# Editing a minibinder against peptide deformylase

The target is peptide deformylase from Candidatus Komeilibacteria.

Target sequence: MFSIVKHPARTLHQPCDDVTQFGDSLHALAEEMNKTMISSNGIGLAAPQIGKNIKFVIVKVGDEGSEYAAYVNPVITFHSAKKVSIEEGCLSLPGLYGYVTRAAKIRVKYQNVRGEKKIEKLTGMPAIILQHEIDHINSKLIIDCDIHITKGEKILRS

Starting binder sequence: MFETFEELYEEMRRVFEAGPEQEERAKELIEEFEDNFDSYSDEEIDRVEDLIRTEAPWLADYYLN

Every structure here is generated by a model, and every effect on binding is predicted by scoring those structures, not measured.

## Glu34Leu + Tyr40Gln

This candidate scores below the starting design and has no reliable pose. Binder Glu34, in helix 2, had packed against target Phe78, Ser80 and Ala81, with hydrogen bonds to the Ala81 backbone and Lys105. Loop residue Tyr40 had a backbone hydrogen bond with target Lys121. Leucine cannot form side-chain hydrogen bonds, a possible cause. The starting sequence remains the working design.

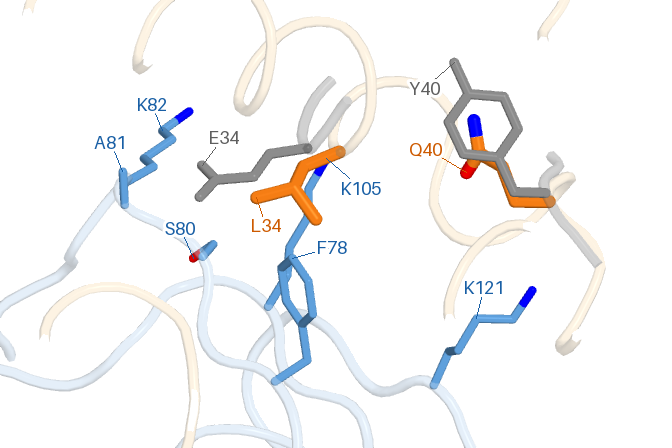
Glu34Leu + Tyr40Gln near target Phe78, Ala81, Lys105 and Lys121, with old side chains gray, new ones orange and target residues blue. Each close-up shows one of several predicted models, with close polar atoms joined by dashes; the description keeps to bonds found in a majority of the models.

## Phe33Val + Glu49Ile + Ile52Leu

The score is level with the working design's, and the edits are not kept. Binder positions 33 and 52 lose touch with target Phe78. In helix 3, Ile49 still packs against target Thr77 and Phe78 but gives up glutamate's hydrogen bond to Thr77 and salt bridge to Arg107. These contacts appear dispensable, or their loss is offset elsewhere.

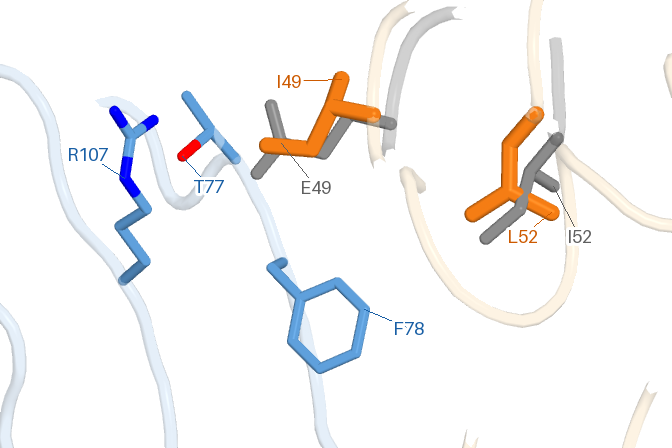
Glu49Ile + Ile52Leu beside target Thr77, Phe78 and Arg107.

## Asp38Glu + Tyr62Glu

Together these edits are predicted to strengthen binding, and both enter the working design. Binder Glu38 retains the backbone hydrogen bond with target Lys121 and adds packing and a salt bridge with Lys105, plausibly through its longer reach. In helix 4, position 62 trades packing on target Ala81 for a backbone hydrogen bond with His79. Either edit could supply the gain.

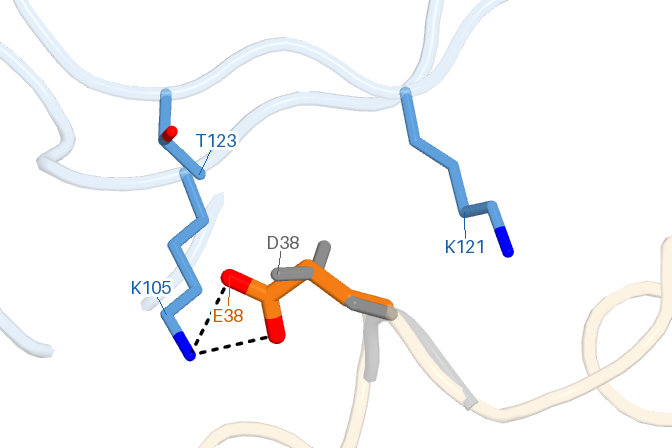
Asp38Glu with target Lys105, Lys121 and Thr123.

## Glu34Asp + Glu38Arg + Tyr63Trp

The candidate scores far below the working design, with no dependable pose, and is dropped. In the binder, Asp34 may be too short to reach the target's Ala81 backbone, and Arg38 puts a positive charge where glutamate paired with target Lys105. Trp63 adds bulk where tyrosine lay against target Phe78 and Ala81.

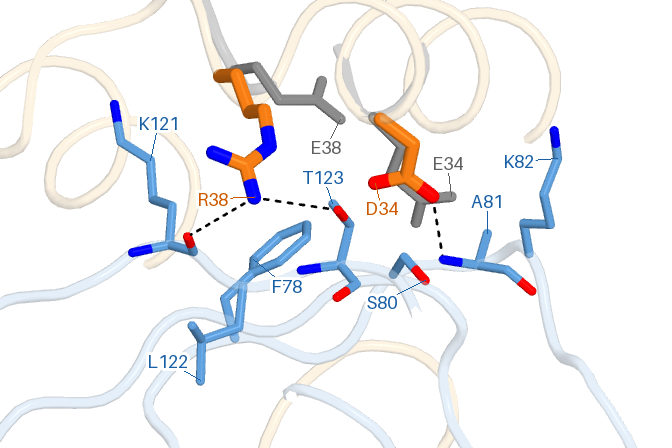
Glu34Asp + Glu38Arg near target Phe78, Ala81, Lys121 and Thr123.

## Ser39Asn + Tyr63Phe

This pair is predicted to weaken binding and is set aside. Binder position 39 loses only a glancing contact with target Lys121. Phe63 preserves the packing on target Phe78 and Ala81 and the backbone hydrogen bond with His79, and also touches Ser80. The contacts do not explain the decline.

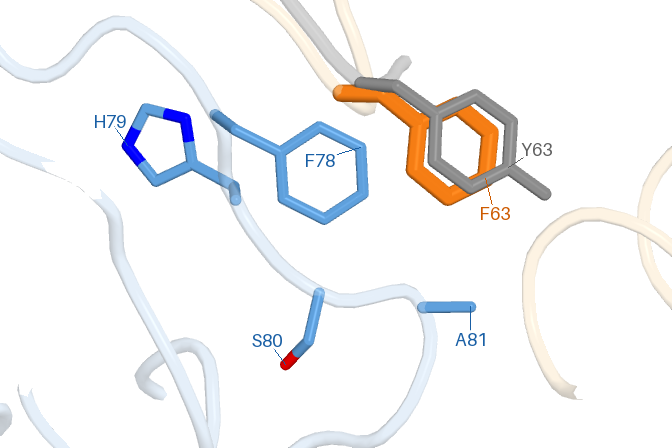
Tyr63Phe against target Phe78, His79, Ser80 and Ala81.

## Asp42Pro + Glu49Gln + Leu64Phe

Predicted binding weakens sharply, the pose becomes uncertain, and the working design stands. Binder Asp42 and Glu49 had both formed salt bridges with target Arg107, and neither replacement is charged. Proline also lacks a backbone NH, while Phe64 enlarges a binder residue that only grazed target Thr77, Phe78 and His79.

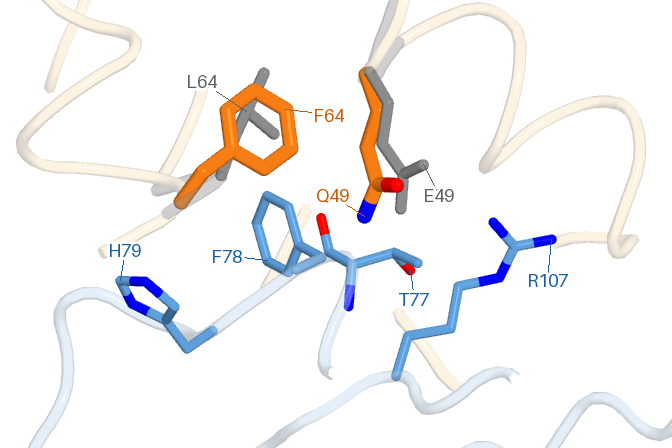
Glu49Gln + Leu64Phe laid onto the earlier design's pose, near target Thr77, Phe78, His79 and Arg107.

## Ile30Met + Tyr40Leu + Ala60Val

This candidate scores far above the working design and replaces it. Binder Met30 packs on target Phe78 as isoleucine did, Leu40 keeps the backbone hydrogen bond with target Lys121, and position 60 still has no steady contact. Some contacts even disappear, including the salt bridge from binder Asp46 to target Lys109. Better packing within the binder is conceivable, but the interface contacts do not account for the gain.

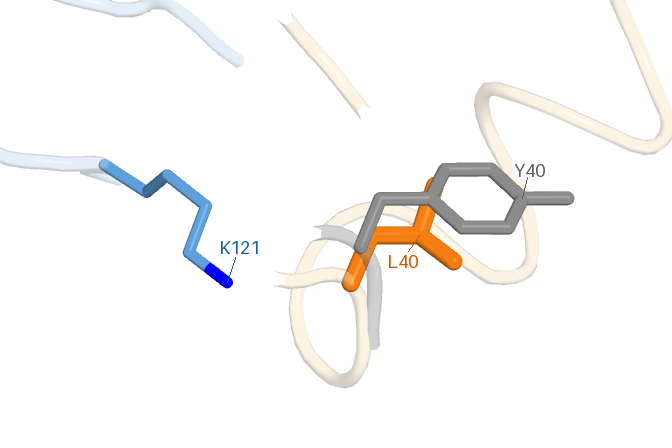
Tyr40Leu next to target Lys121.

## Glu10Asp + Glu32Tyr

Predicted binding is essentially unchanged, and neither edit is retained. These binder positions, in helices 1 and 2, make no lasting target contact before or after, which fits the neutral result.

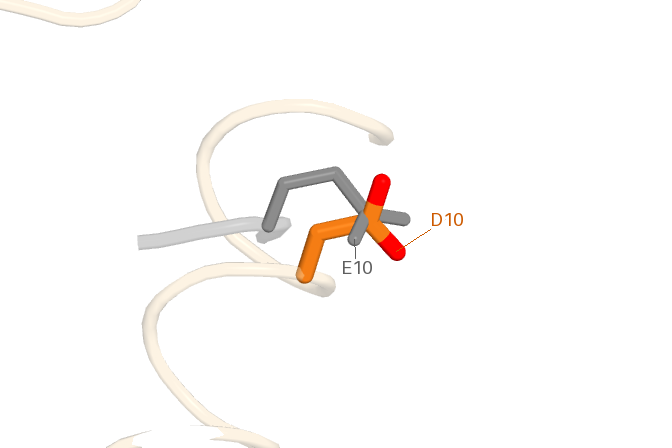
Glu10Asp, with no target residue close enough to draw.

## Glu34Lys + Asp46Ser + Asn65Phe

Scoring far below the working design, this candidate has no trustworthy pose and is discarded. Binder Lys34 reverses the charge of a glutamate that now hydrogen-bonds to the backbone of target Ala81 and Lys82. Ser46 cannot maintain the salt bridge with target Arg107. Phe65 replaces the binder's terminal asparagine, which had a backbone hydrogen bond with target His79.

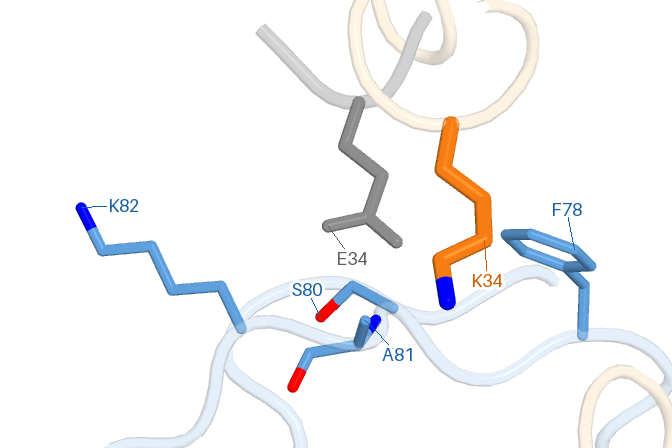
Glu34Lys near target Phe78, Ser80, Ala81 and Lys82.

## Glu17Lys + Glu31Ser + Asn36Ala

These edits are predicted to strengthen binding and are all carried forward. None of these binder positions touches the target steadily, before or after. Reduced negative charge or alanine's preference for helices might help indirectly, but the contacts offer no explanation.

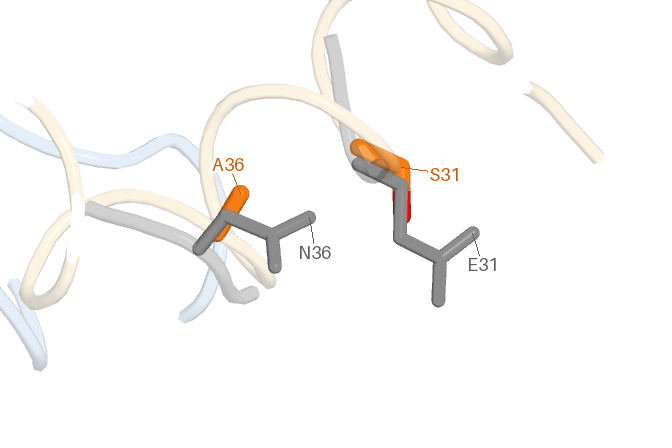
Glu31Ser + Asn36Ala, with no target residue within drawing range.

## Asp61Asn + Glu62Trp

The pair scores below the working design and is not adopted. Binder position 61 only brushes target His79 with either side chain. Trp62 loses the backbone hydrogen bond with His79, as does the binder's unedited Asn65, suggesting that the end of the chain sits less snugly.

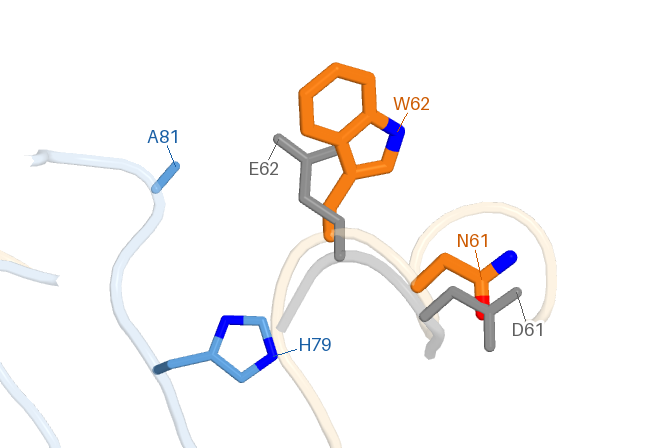
Asp61Asn + Glu62Trp near target His79 and Ala81.

## Asp35Glu + Phe37Trp + Leu40Ile

Binding is predicted to weaken, so the working design stays. Binder Trp37 covers the same target residues as phenylalanine (Phe78, Lys105, Ile106, Arg107 and Lys121), Ile40 keeps its backbone hydrogen bond, and position 35 remains peripheral. However, binder Glu38 loses its salt bridge with target Lys105 and its packing on Lys105 and Thr123. The larger ring next door may displace it.

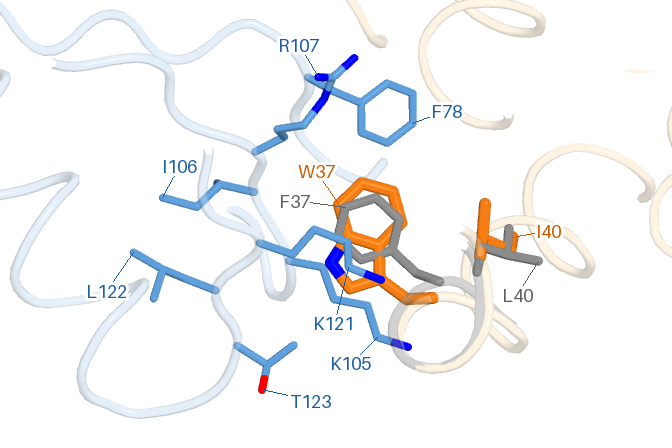
Phe37Trp + Leu40Ile among target Phe78, Lys105, Ile106, Arg107 and Lys121.

## Asp35Val + Asp46Pro + Glu49Lys

The score falls far below the working design's, no convincing pose emerges, and the edits are dropped. Binder Asp35 had only skimmed target Lys105, but Asp46 and Glu49 both formed salt bridges with target Arg107. Proline probably disrupts helix 3, and lysine could repel the arginine.

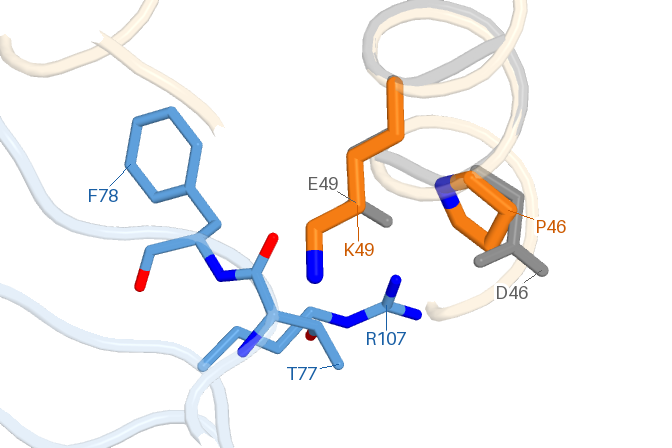
Asp46Pro + Glu49Lys placed on the earlier design's pose, near target Thr77, Phe78 and Arg107.

## Phe33Tyr + Phe37Val + Tyr63Met

This combination is predicted to weaken binding greatly and is not kept. The binder adopts a different pose, in which Tyr33 and Val37 have no steady contact and Met63 merely grazes target Lys121. All the original rings had packed on target Phe78, so this aromatic cluster probably helps position the binder.

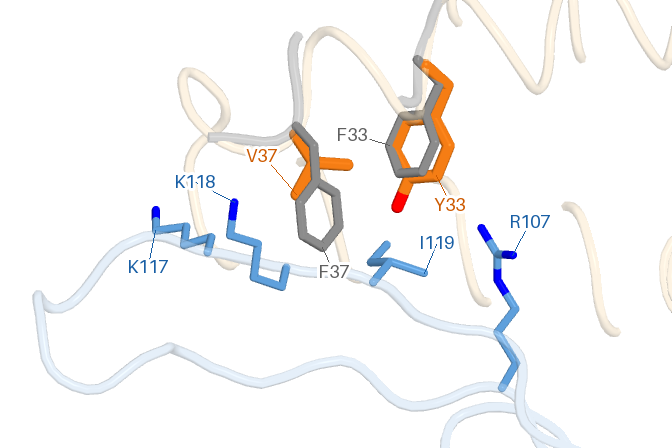
Phe33Tyr + Phe37Val near target Arg107, Lys117, Lys118 and Ile119, with the old binder laid onto the new pose.

## Met30Leu + Glu34Leu + Glu49Met

The candidate scores far below the working design and, like the others so far that replace binder Glu34, lacks a reliable pose. It is discarded. Leu34 cannot hydrogen-bond through its side chain to the target's Ala81 and Lys82 backbone. Binder Met49 cannot form the salt bridge with target Arg107, and Leu30 alters a residue that packed on target Phe78.

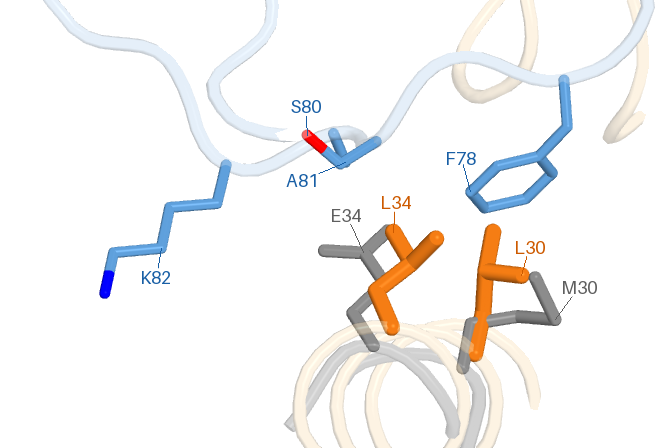
Met30Leu + Glu34Leu set on the earlier design's pose, beside target Phe78, Ser80, Ala81 and Lys82.

## Glu34Arg + Leu64Gln + Asn65Pro

A large loss of binding is predicted, with no settled pose, and the working design holds. Binder Arg34 offers hydrogen-bond donors where glutamate offered acceptors. Gln64 puts a polar group where leucine packed on target Phe78, and Pro65 may prevent the backbone hydrogen bond with target His79.

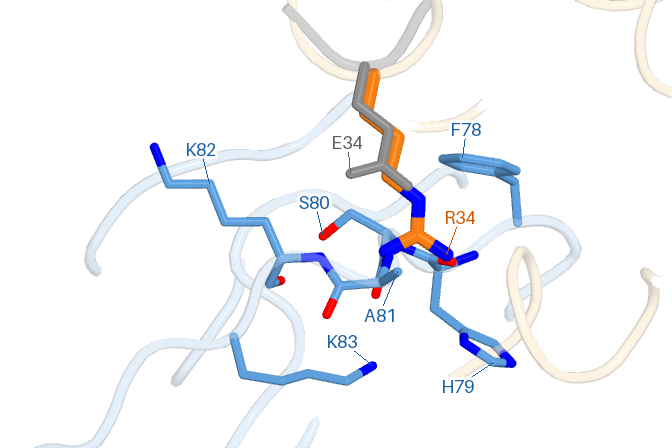
Glu34Arg overlaid on the earlier design's pose, near target Phe78, Ser80, Ala81 and Lys82.

## Glu10Ser + Glu49Gln + Glu62Tyr

This candidate scores on a par with the working design and is not carried forward. Binder Gln49 exchanges the salt bridge for hydrogen bonds to target Arg107 and the Thr77 backbone. Tyr62 loses the backbone hydrogen bond with target His79, and position 10 stays out of contact. Glutamine is tolerated here, which points toward Asp42Pro or Leu64Phe in the earlier loss involving Glu49Gln.

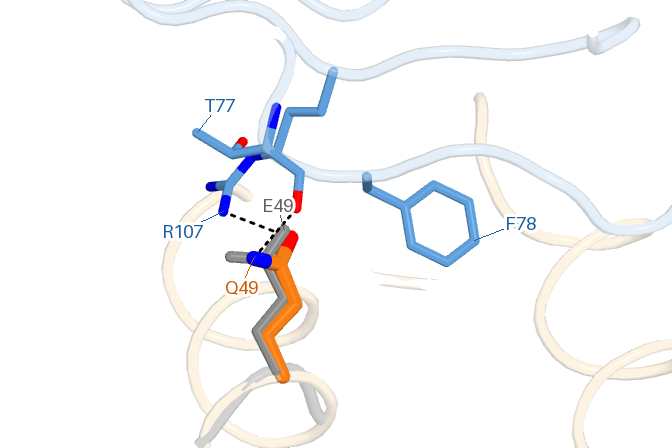
Glu49Gln with target Thr77, Phe78 and Arg107.

## Glu38Asp + Ser39Gln + Leu40Phe

These edits score below the working design and are left out. Binder positions 38 and 40 keep their backbone hydrogen bonds with target Lys121, and position 39 still only grazes it. The shorter Asp38 loses the salt bridge with target Lys105 and the packing on Lys105 and Thr123. This supports a role for glutamate's reach, though the edit is not isolated.

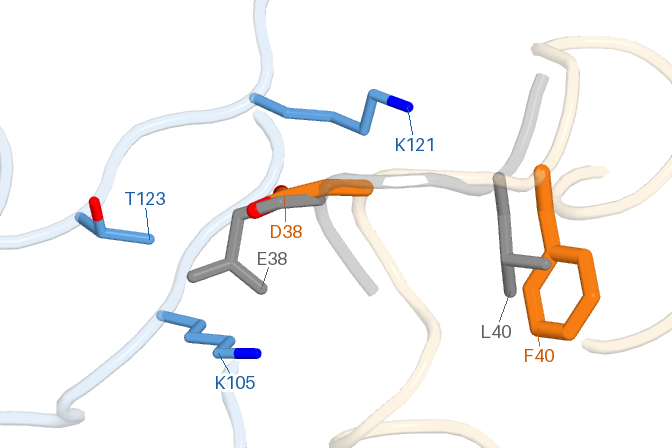
Glu38Asp + Leu40Phe near target Lys105, Lys121 and Thr123.

## What the target wants from a binder

The best design carries Glu17Lys + Ile30Met + Glu31Ser + Asn36Ala + Asp38Glu + Tyr40Leu + Ala60Val + Tyr62Glu. It scores far above the start and has a confidently predicted interface.

Final binder sequence: MFETFEELYEEMRRVFKAGPEQEERAKELMSEFEDAFESLSDEEIDRVEDLIRTEAPWLVDEYLN

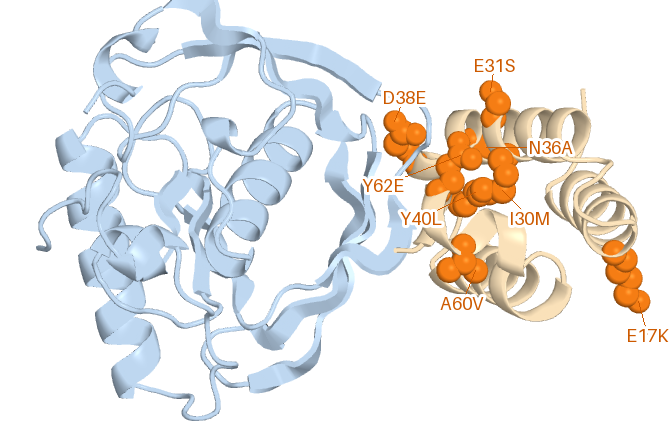
The final complex, with the target pale blue, the binder pale orange and side chains that differ from the start as orange spheres.

The predictions favor hydrophobic cover for target Phe78, supplied by binder Met30, Phe33, Phe37, Tyr63 and Leu64. Phe37 also lies against target Lys105, Ile106, Arg107 and Lys121, with binder Ile45 packing on the last two. Backbone hydrogen bonds link binder positions 37, 38 and 40 to target Lys121, and positions 62, 63 and 65 to target His79.

Around this core, the predictions favor acidic binder side chains: Glu34 for the backbone of the target's Ala81–Lys82 loop, Glu38 for target Lys105, and Asp42 and Asp46 for target Arg107. Binder position 49 is more permissive, with isoleucine and glutamine both appearing in candidates that hold level.

The changes to avoid are those that accompany predicted losses: replacing binder Glu34, shortening Glu38 or reversing its charge, resizing Phe37, replacing Tyr63, and putting proline in helix 3. Every candidate combines edits, so these preferences are inferred from recurring patterns, and no single edit's contribution is established.